# Side-chain swaps in a minibinder against dihydroneopterin aldolase

The target is dihydroneopterin aldolase from Bacteroidota.

Target sequence: MLTVHLKAIRCIAHHGIFTEEKILGNEYEVDIYIQCTTKTGIIQHLSETIDYATVYQLLQERMKKPTPLLETIASDFSYMILQHFPLANSIRFSIHKMHPPIEGLVGQVGVIFELDRSQLNH

Starting binder sequence: MNEEERETYRRLYKQFQKYKRKLRAGILTEEDRKELRKVFRGFYKLYGKDSDKELDEELELFLNS

In silico complex, binder last:
Amino acid sequence: MLTVHLKAIRCIAHHGIFTEEKILGNEYEVDIYIQCTTKTGIIQHLSETIDYATVYQLLQERMKKPTPLLETIASDFSYMILQHFPLANSIRFSIHKMHPPIEGLVGQVGVIFELDRSQLNH
Amino acid sequence: MNEEERETYRRLYKQFQKYKRKLRAGILTEEDRKELRKVFRGFYKLYGKDSDKELDEELELFLNS
């Protein structure tokens, strides 16, 4: 059992429903954990694992599409990853908004979405 | 976006938050509004945008939100 992860990915994007978010954007932190089944022995070839460079490229493309809800990003990206990588058994996707436009809130807000291949069903 | 651009973004966002607080408290002056416009221009430059018309429209949209 192997887990490939991309951790603490920072990017600027224009997601959200608030006017300031659409105009000025926000900073996001993304964590991605992809569990995959590996054959026995030492893993030596890219075809035996998940290419995290490809995962990052797919994330960059997804984040270029302004989206009102982080839940939508988390879910549609997770489905796309499992569809793109047949070796992936599950994904845990976390996205946090670093500057929430909520008056008085000190901290970050975000969502975590988990998807298992058995949930795809088609 | 490289590290220098990300640091610029954070500086601009901090300045934006200062004027947003003044706006929500009802104490934003005309001088503050001029400074906020410069902050919007900074974001535009960071994103490769240079339209004065678009900037003024978006600033007005934010001020009335």

Every structure and outcome here comes from computation, and none from measurement.

1. With the starting binder as our baseline, we swap phenylalanine 62 to tyrosine in helix 3, where the ring lies against the target's Glu20. The swap is predicted to stabilize the complex, and this variant becomes the baseline. Tyr62 keeps the same partner. A hydroxyl may suit the polar surroundings of a glutamate, although no new hydrogen bond appears.

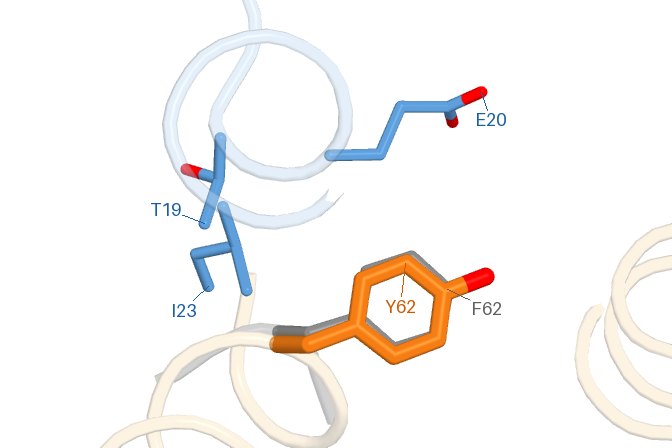
Phenylalanine 62 to tyrosine, with the old side chain in gray, the new one in orange, and target residues Thr19, Glu20 and Ile23 in blue. These views use one predicted model apiece and draw its polar contacts as dashes; the description keeps to bonds found in a majority of the models.

2. In helix 2, we change phenylalanine 43 to tryptophan and tyrosine 47 to arginine. Both rings touch the target's Leu24, and Tyr47 also hydrogen-bonds to that residue's backbone and meets target His14. Computed binding goes down sharply, so the baseline stays. Trp43 still touches Leu24, but Arg47 leaves it to hydrogen-bond with His14 and the backbone of target Ile23, while the binder's Phe40 loses Ile23. Poorer nonpolar packing is a plausible cause, though we cannot separate the swaps.

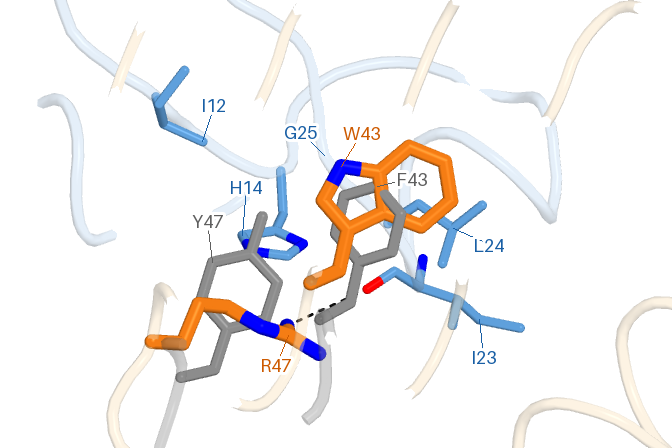
Tyrosine 47 to arginine and phenylalanine 43 to tryptophan, near target His14, Ile23 and Leu24.

3. Now we take tyrosine 47 to serine, replacing the ring that rests on target His14 and Leu24. The calculation strongly disfavors this variant. Ser47 only grazes His14, and both the packing and the hydrogen bond with Leu24 disappear. Serine is probably too small to fill this space.

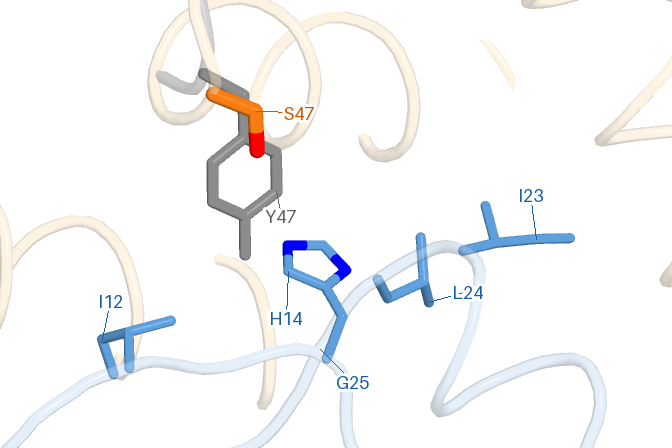
Tyrosine 47 to serine, near target Ile12, His14 and Leu24.

4. We pair tyrosine 13 to tryptophan with glutamate 58 to aspartate. Tyr13, in helix 1, hydrogen-bonds to target Glu20 and leans on target His99, while Glu58, in helix 3, touches target Ile23. Computed binding is essentially unchanged, and neither swap is kept. Trp13 loses the hydrogen bond but stays on His99, and Asp58 still reaches Ile23. Preserving the ring and the acid may be enough.

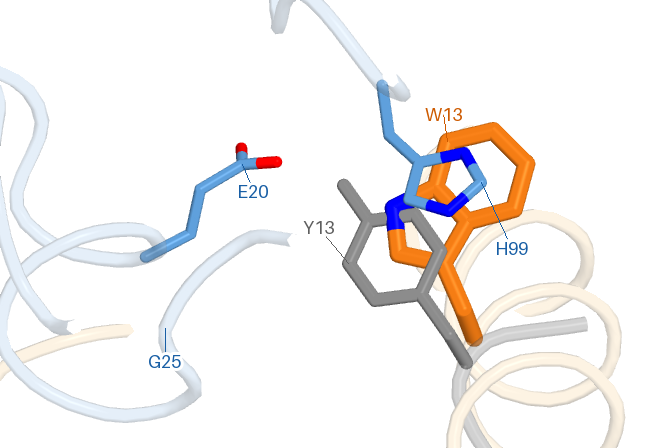
Tyrosine 13 to tryptophan, with target Glu20, Gly25 and His99.

5. Next is arginine 10 to lysine in helix 1. This arginine forms a salt bridge with target Glu27, close to the target's own Arg10. The swap is predicted to weaken binding. Lys10 keeps the positive charge but makes little contact with Glu27, which suggests that the bridge depends on arginine's longer reach and broad, forked tip.

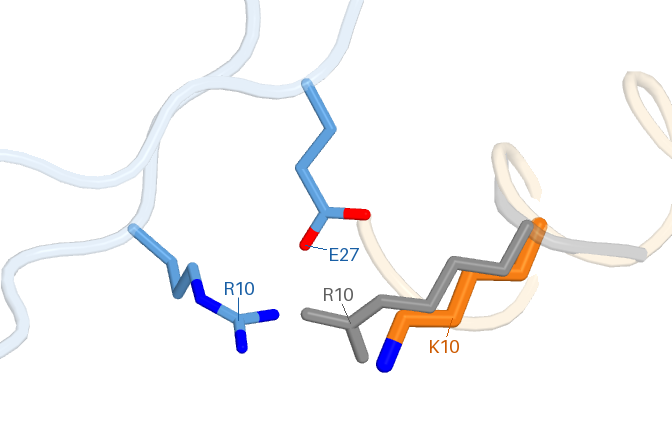
Binder arginine 10 to lysine, facing target Arg10 and Glu27.

6. This variant combines tyrosine 47 to glutamate with tyrosine 62 to methionine. The first ring contacts target His14 and Leu24, the second target Glu20. The result is expected to be a much weaker binder. Glu47 touches target Ile12 and hydrogen-bonds to His14 but gives up Leu24. Met62 spreads across target Glu20, Ile23 and Leu24, and the binder's Phe40 loses Ile23. A charge may fit poorly in place of the ring at 47, though either swap could contribute.

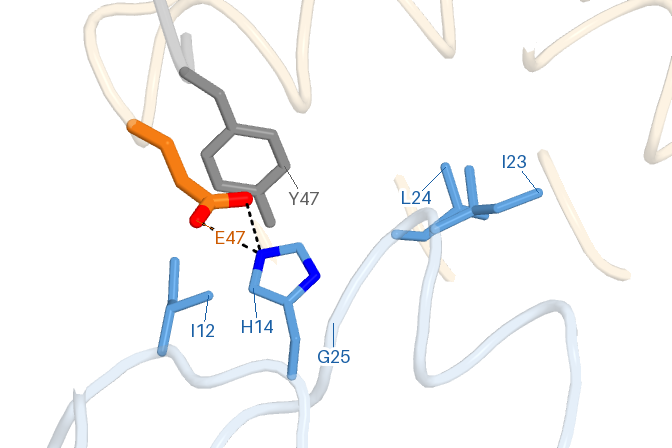
Tyrosine 47 to glutamate, beside target Ile12, His14 and Leu24.

7. Along helix 3, we change glutamate 58 to methionine and leucine 61 to serine. The old residues rest on target Ile23 and Thr19, respectively. The pair is predicted to destabilize the complex severely. Met58 still meets Ile23, while Ser61 hardly reaches Thr19. Losing leucine's packing may matter, but so may losing the acid.

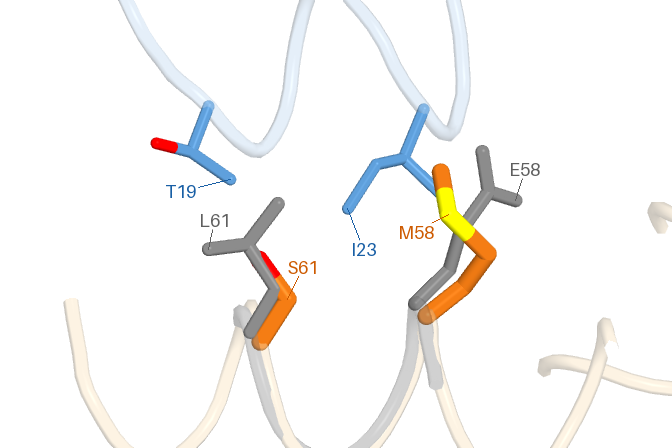
Glutamate 58 to methionine and leucine 61 to serine, with target Thr19 and Ile23.

8. We swap glutamate 58 to leucine on its own, at the contact with target Ile23. Computed binding goes down steeply. Leu58 still lies against Ile23, so the contacts do not explain the loss. Since aspartate is tolerated in variant 4, the negative charge may be useful even beside this nonpolar partner.

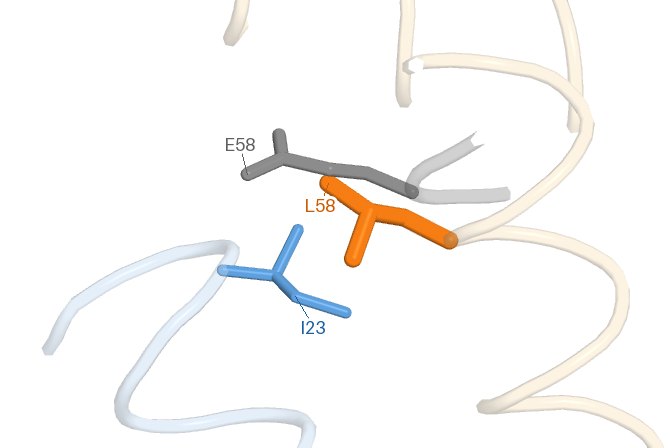
Glutamate 58 to leucine, next to target Ile23.

9. Back in helix 1, we change lysine 20 to tyrosine. The lysine lies along the target's Glu20 and forms a salt bridge with it. This swap is heavily disfavored by the calculation. Tyr20 scarcely meets Glu20, the binder's Tyr13 loses its hydrogen bond to that glutamate, and binder Phe40 loses target Ile23. The salt bridge likely helps hold these neighboring contacts in place.

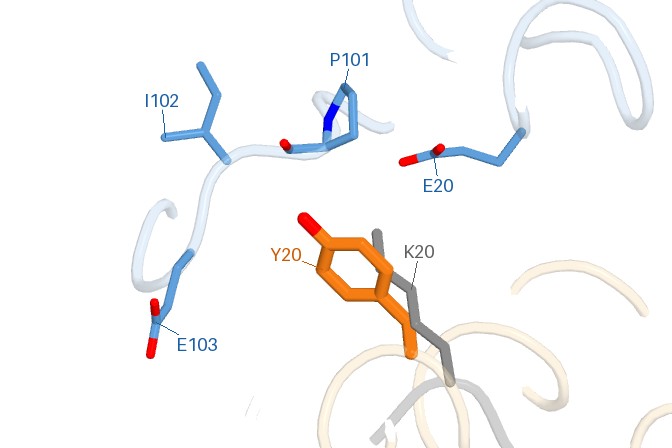
Lysine 20 to tyrosine, with target Glu20, Pro101 and Glu103.

10. Here we combine tyrosine 9 to serine with arginine 10 to phenylalanine. Tyr9 sits against target Ile12 and Asn26 and hydrogen-bonds to the target backbone at Gly25 and Asn26, while the arginine pairs with target Glu27. The swaps are predicted to weaken binding greatly. The calculation cannot place this binder reliably, so we have no new contacts to read. Removing adjacent anchors together may leave helix 1 with too little grip.

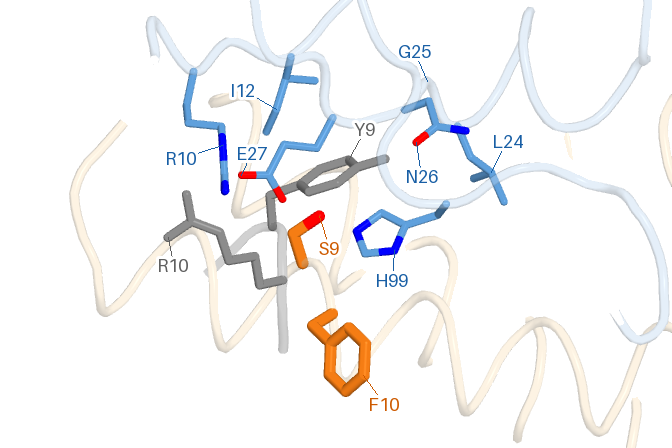
Tyrosine 9 to serine and arginine 10 to phenylalanine, near target Ile12, Gly25, Asn26 and Glu27.

11. One helical turn earlier, we swap arginine 6 to methionine. The arginine only brushes the target's Arg10 and Ile12. Computed binding goes up, and Met6 joins Tyr62 in the baseline. The methionine settles against target Arg10, Ile12 and Glu27. A flexible, neutral chain can probably cover the nonpolar parts of these strand residues without being repelled by the target's arginine.

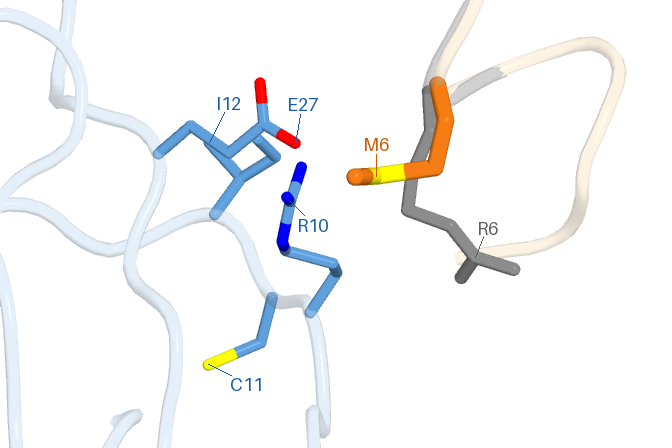
Arginine 6 to methionine, with target Arg10, Ile12 and Glu27.

12. In helix 2, we change phenylalanine 40 to tyrosine, where the ring covers target Ile23 and Leu24. This variant is expected to be a far weaker binder. Tyr40 retains only Leu24, and the binder's Tyr47, Leu61 and Tyr62 lose touch with target Ile12, Thr19 and Glu20, respectively. The hydroxyl seems to fit this nonpolar spot badly, perhaps shifting how the binder sits.

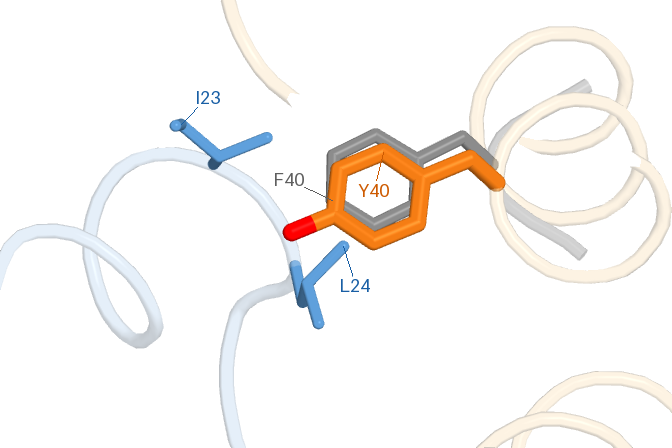
Phenylalanine 40 to tyrosine, beside target Ile23 and Leu24.

13. We take the binder's arginine 10 to aspartate, reversing a charge that pairs with target Glu27 but lies near target Arg10. The swap is predicted to destabilize the complex. The salt bridge is gone, and Asp10 puts a negative charge near Glu27. We appear to trade one repulsion for another while losing the attraction.

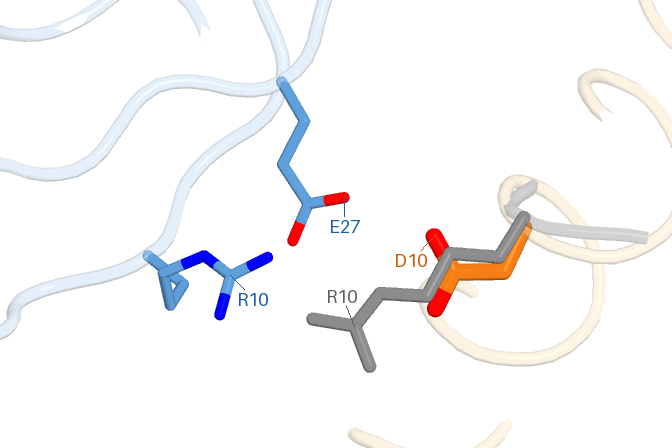
Binder arginine 10 to aspartate, facing target Arg10 and Glu27.

14. Next comes leucine 61 to phenylalanine, where helix 3 meets target Thr19. The calculation disfavors it. Phe61 keeps that contact, but the binder's terminal Ser65 loses its own contact with Thr19. The bulkier ring may push the end of the chain away.

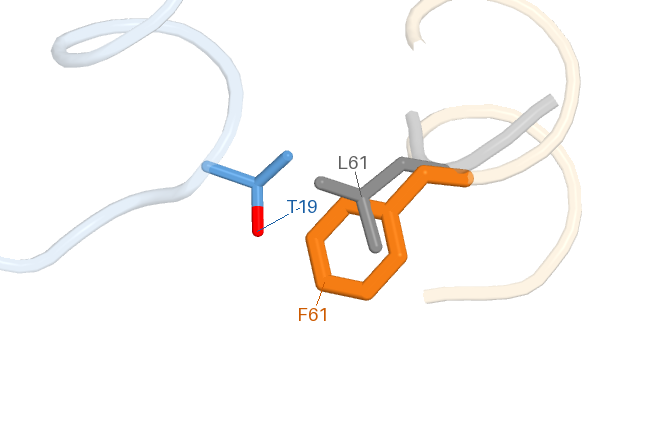
Leucine 61 to phenylalanine, next to target Thr19.

15. Also in helix 3, we swap lysine 53 to glutamate, at a position with no lasting target contact. Computed binding holds about level, and the baseline keeps its lysine. Glu53 finds no steady partner either, which probably explains why reversing the charge matters so little.

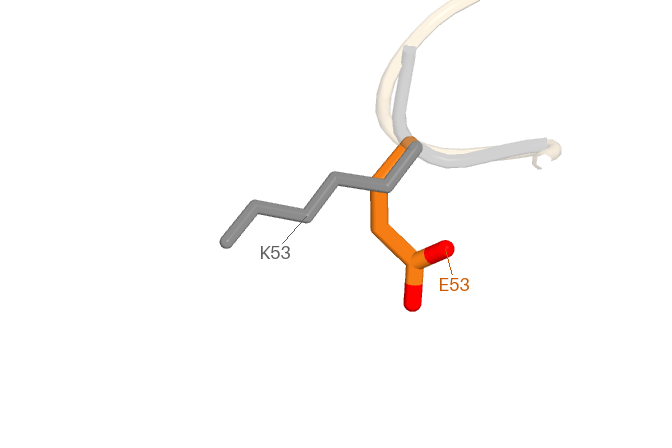
Lysine 53 to glutamate, with no target residue near enough to draw.

16. Now we change tyrosine 9 to histidine. The tyrosine contacts target Ile12 and Asn26 and hydrogen-bonds to the backbone of target Gly25 and Asn26. The calculation shows no clear preference, so Tyr9 stays. His9 keeps the packing and bonds to the backbone of target Leu24 instead, while binder Met6 loses target Glu27. A smaller polar ring can apparently do a similar job.

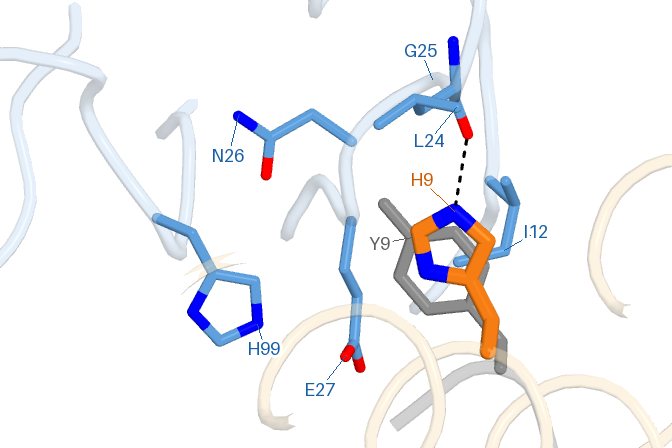
Tyrosine 9 to histidine, with target Ile12, Leu24, Gly25 and Asn26.

17. We pair arginine 24 to proline with tyrosine 47 to phenylalanine. Arg24, in helix 1, forms a salt bridge with target Glu103. In this baseline, Tyr47 touches target Ile12, His14 and Leu24 and hydrogen-bonds to the Leu24 backbone. The pair is predicted to strengthen binding, and both swaps enter the baseline. Pro24 has little contact with Glu103. Phe47 keeps His14 and Leu24 but loses Ile12 and the hydrogen bond, and the binder's Tyr9 now bonds to the Leu24 backbone. This suggests that the ring at 47 matters more than its hydroxyl, but we cannot credit either swap alone.

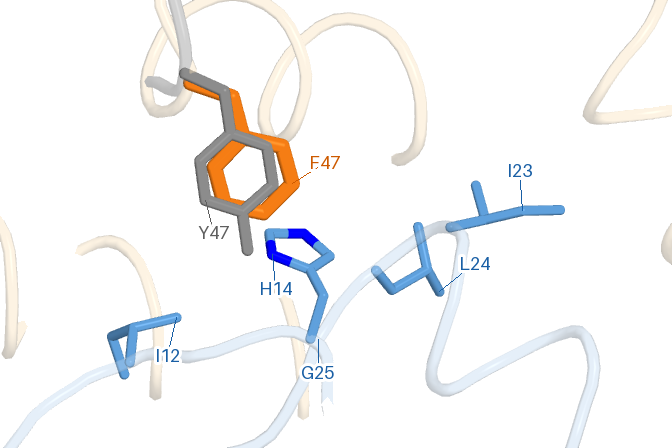
Tyrosine 47 to phenylalanine, near target Ile12, His14 and Leu24.

The best variant overall carries Met6, Pro24, Phe47 and Tyr62. Its interface is modelled with confidence, and it is expected to be a much stronger binder than the start.

Its sequence: MNEEEMETYRRLYKQFQKYKRKLPAGILTEEDRKELRKVFRGFYKLFGKDSDKELDEELELYLNS

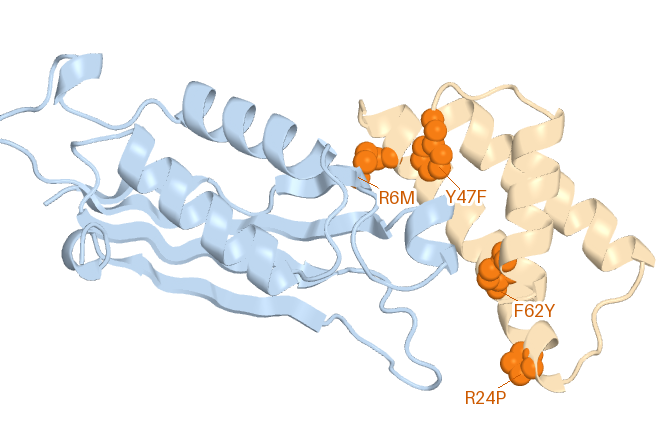
The whole complex, with the target in pale blue, the binder in pale orange, and side chains that differ from the start as orange spheres.

So what does this target want from a binder? Around its Ile23, Leu24 and His14, the predictions favor aromatic rings, supplied by phenylalanines at binder positions 16, 40, 43 and 47, although position 16 is never varied. They disfavor a hydroxyl at 40 and every variant with a small or charged residue at 47.

Along the target's strands, the predictions favor a neutral methionine at binder position 6, a hydrogen-bonding ring at 9, and arginine at 10 to reach target Glu27. Around target Glu20, they favor lysine at binder position 20 and tyrosine at 62, with an aromatic ring at 13 against target His99. Helix 3 does best with an acid at 58 and leucine at 61.

The calculations argue against breaking the salt bridges to target Glu20 and Glu27, although the one to Glu103 appears dispensable. They also caution against making binder position 58 nonpolar or position 61 bulkier.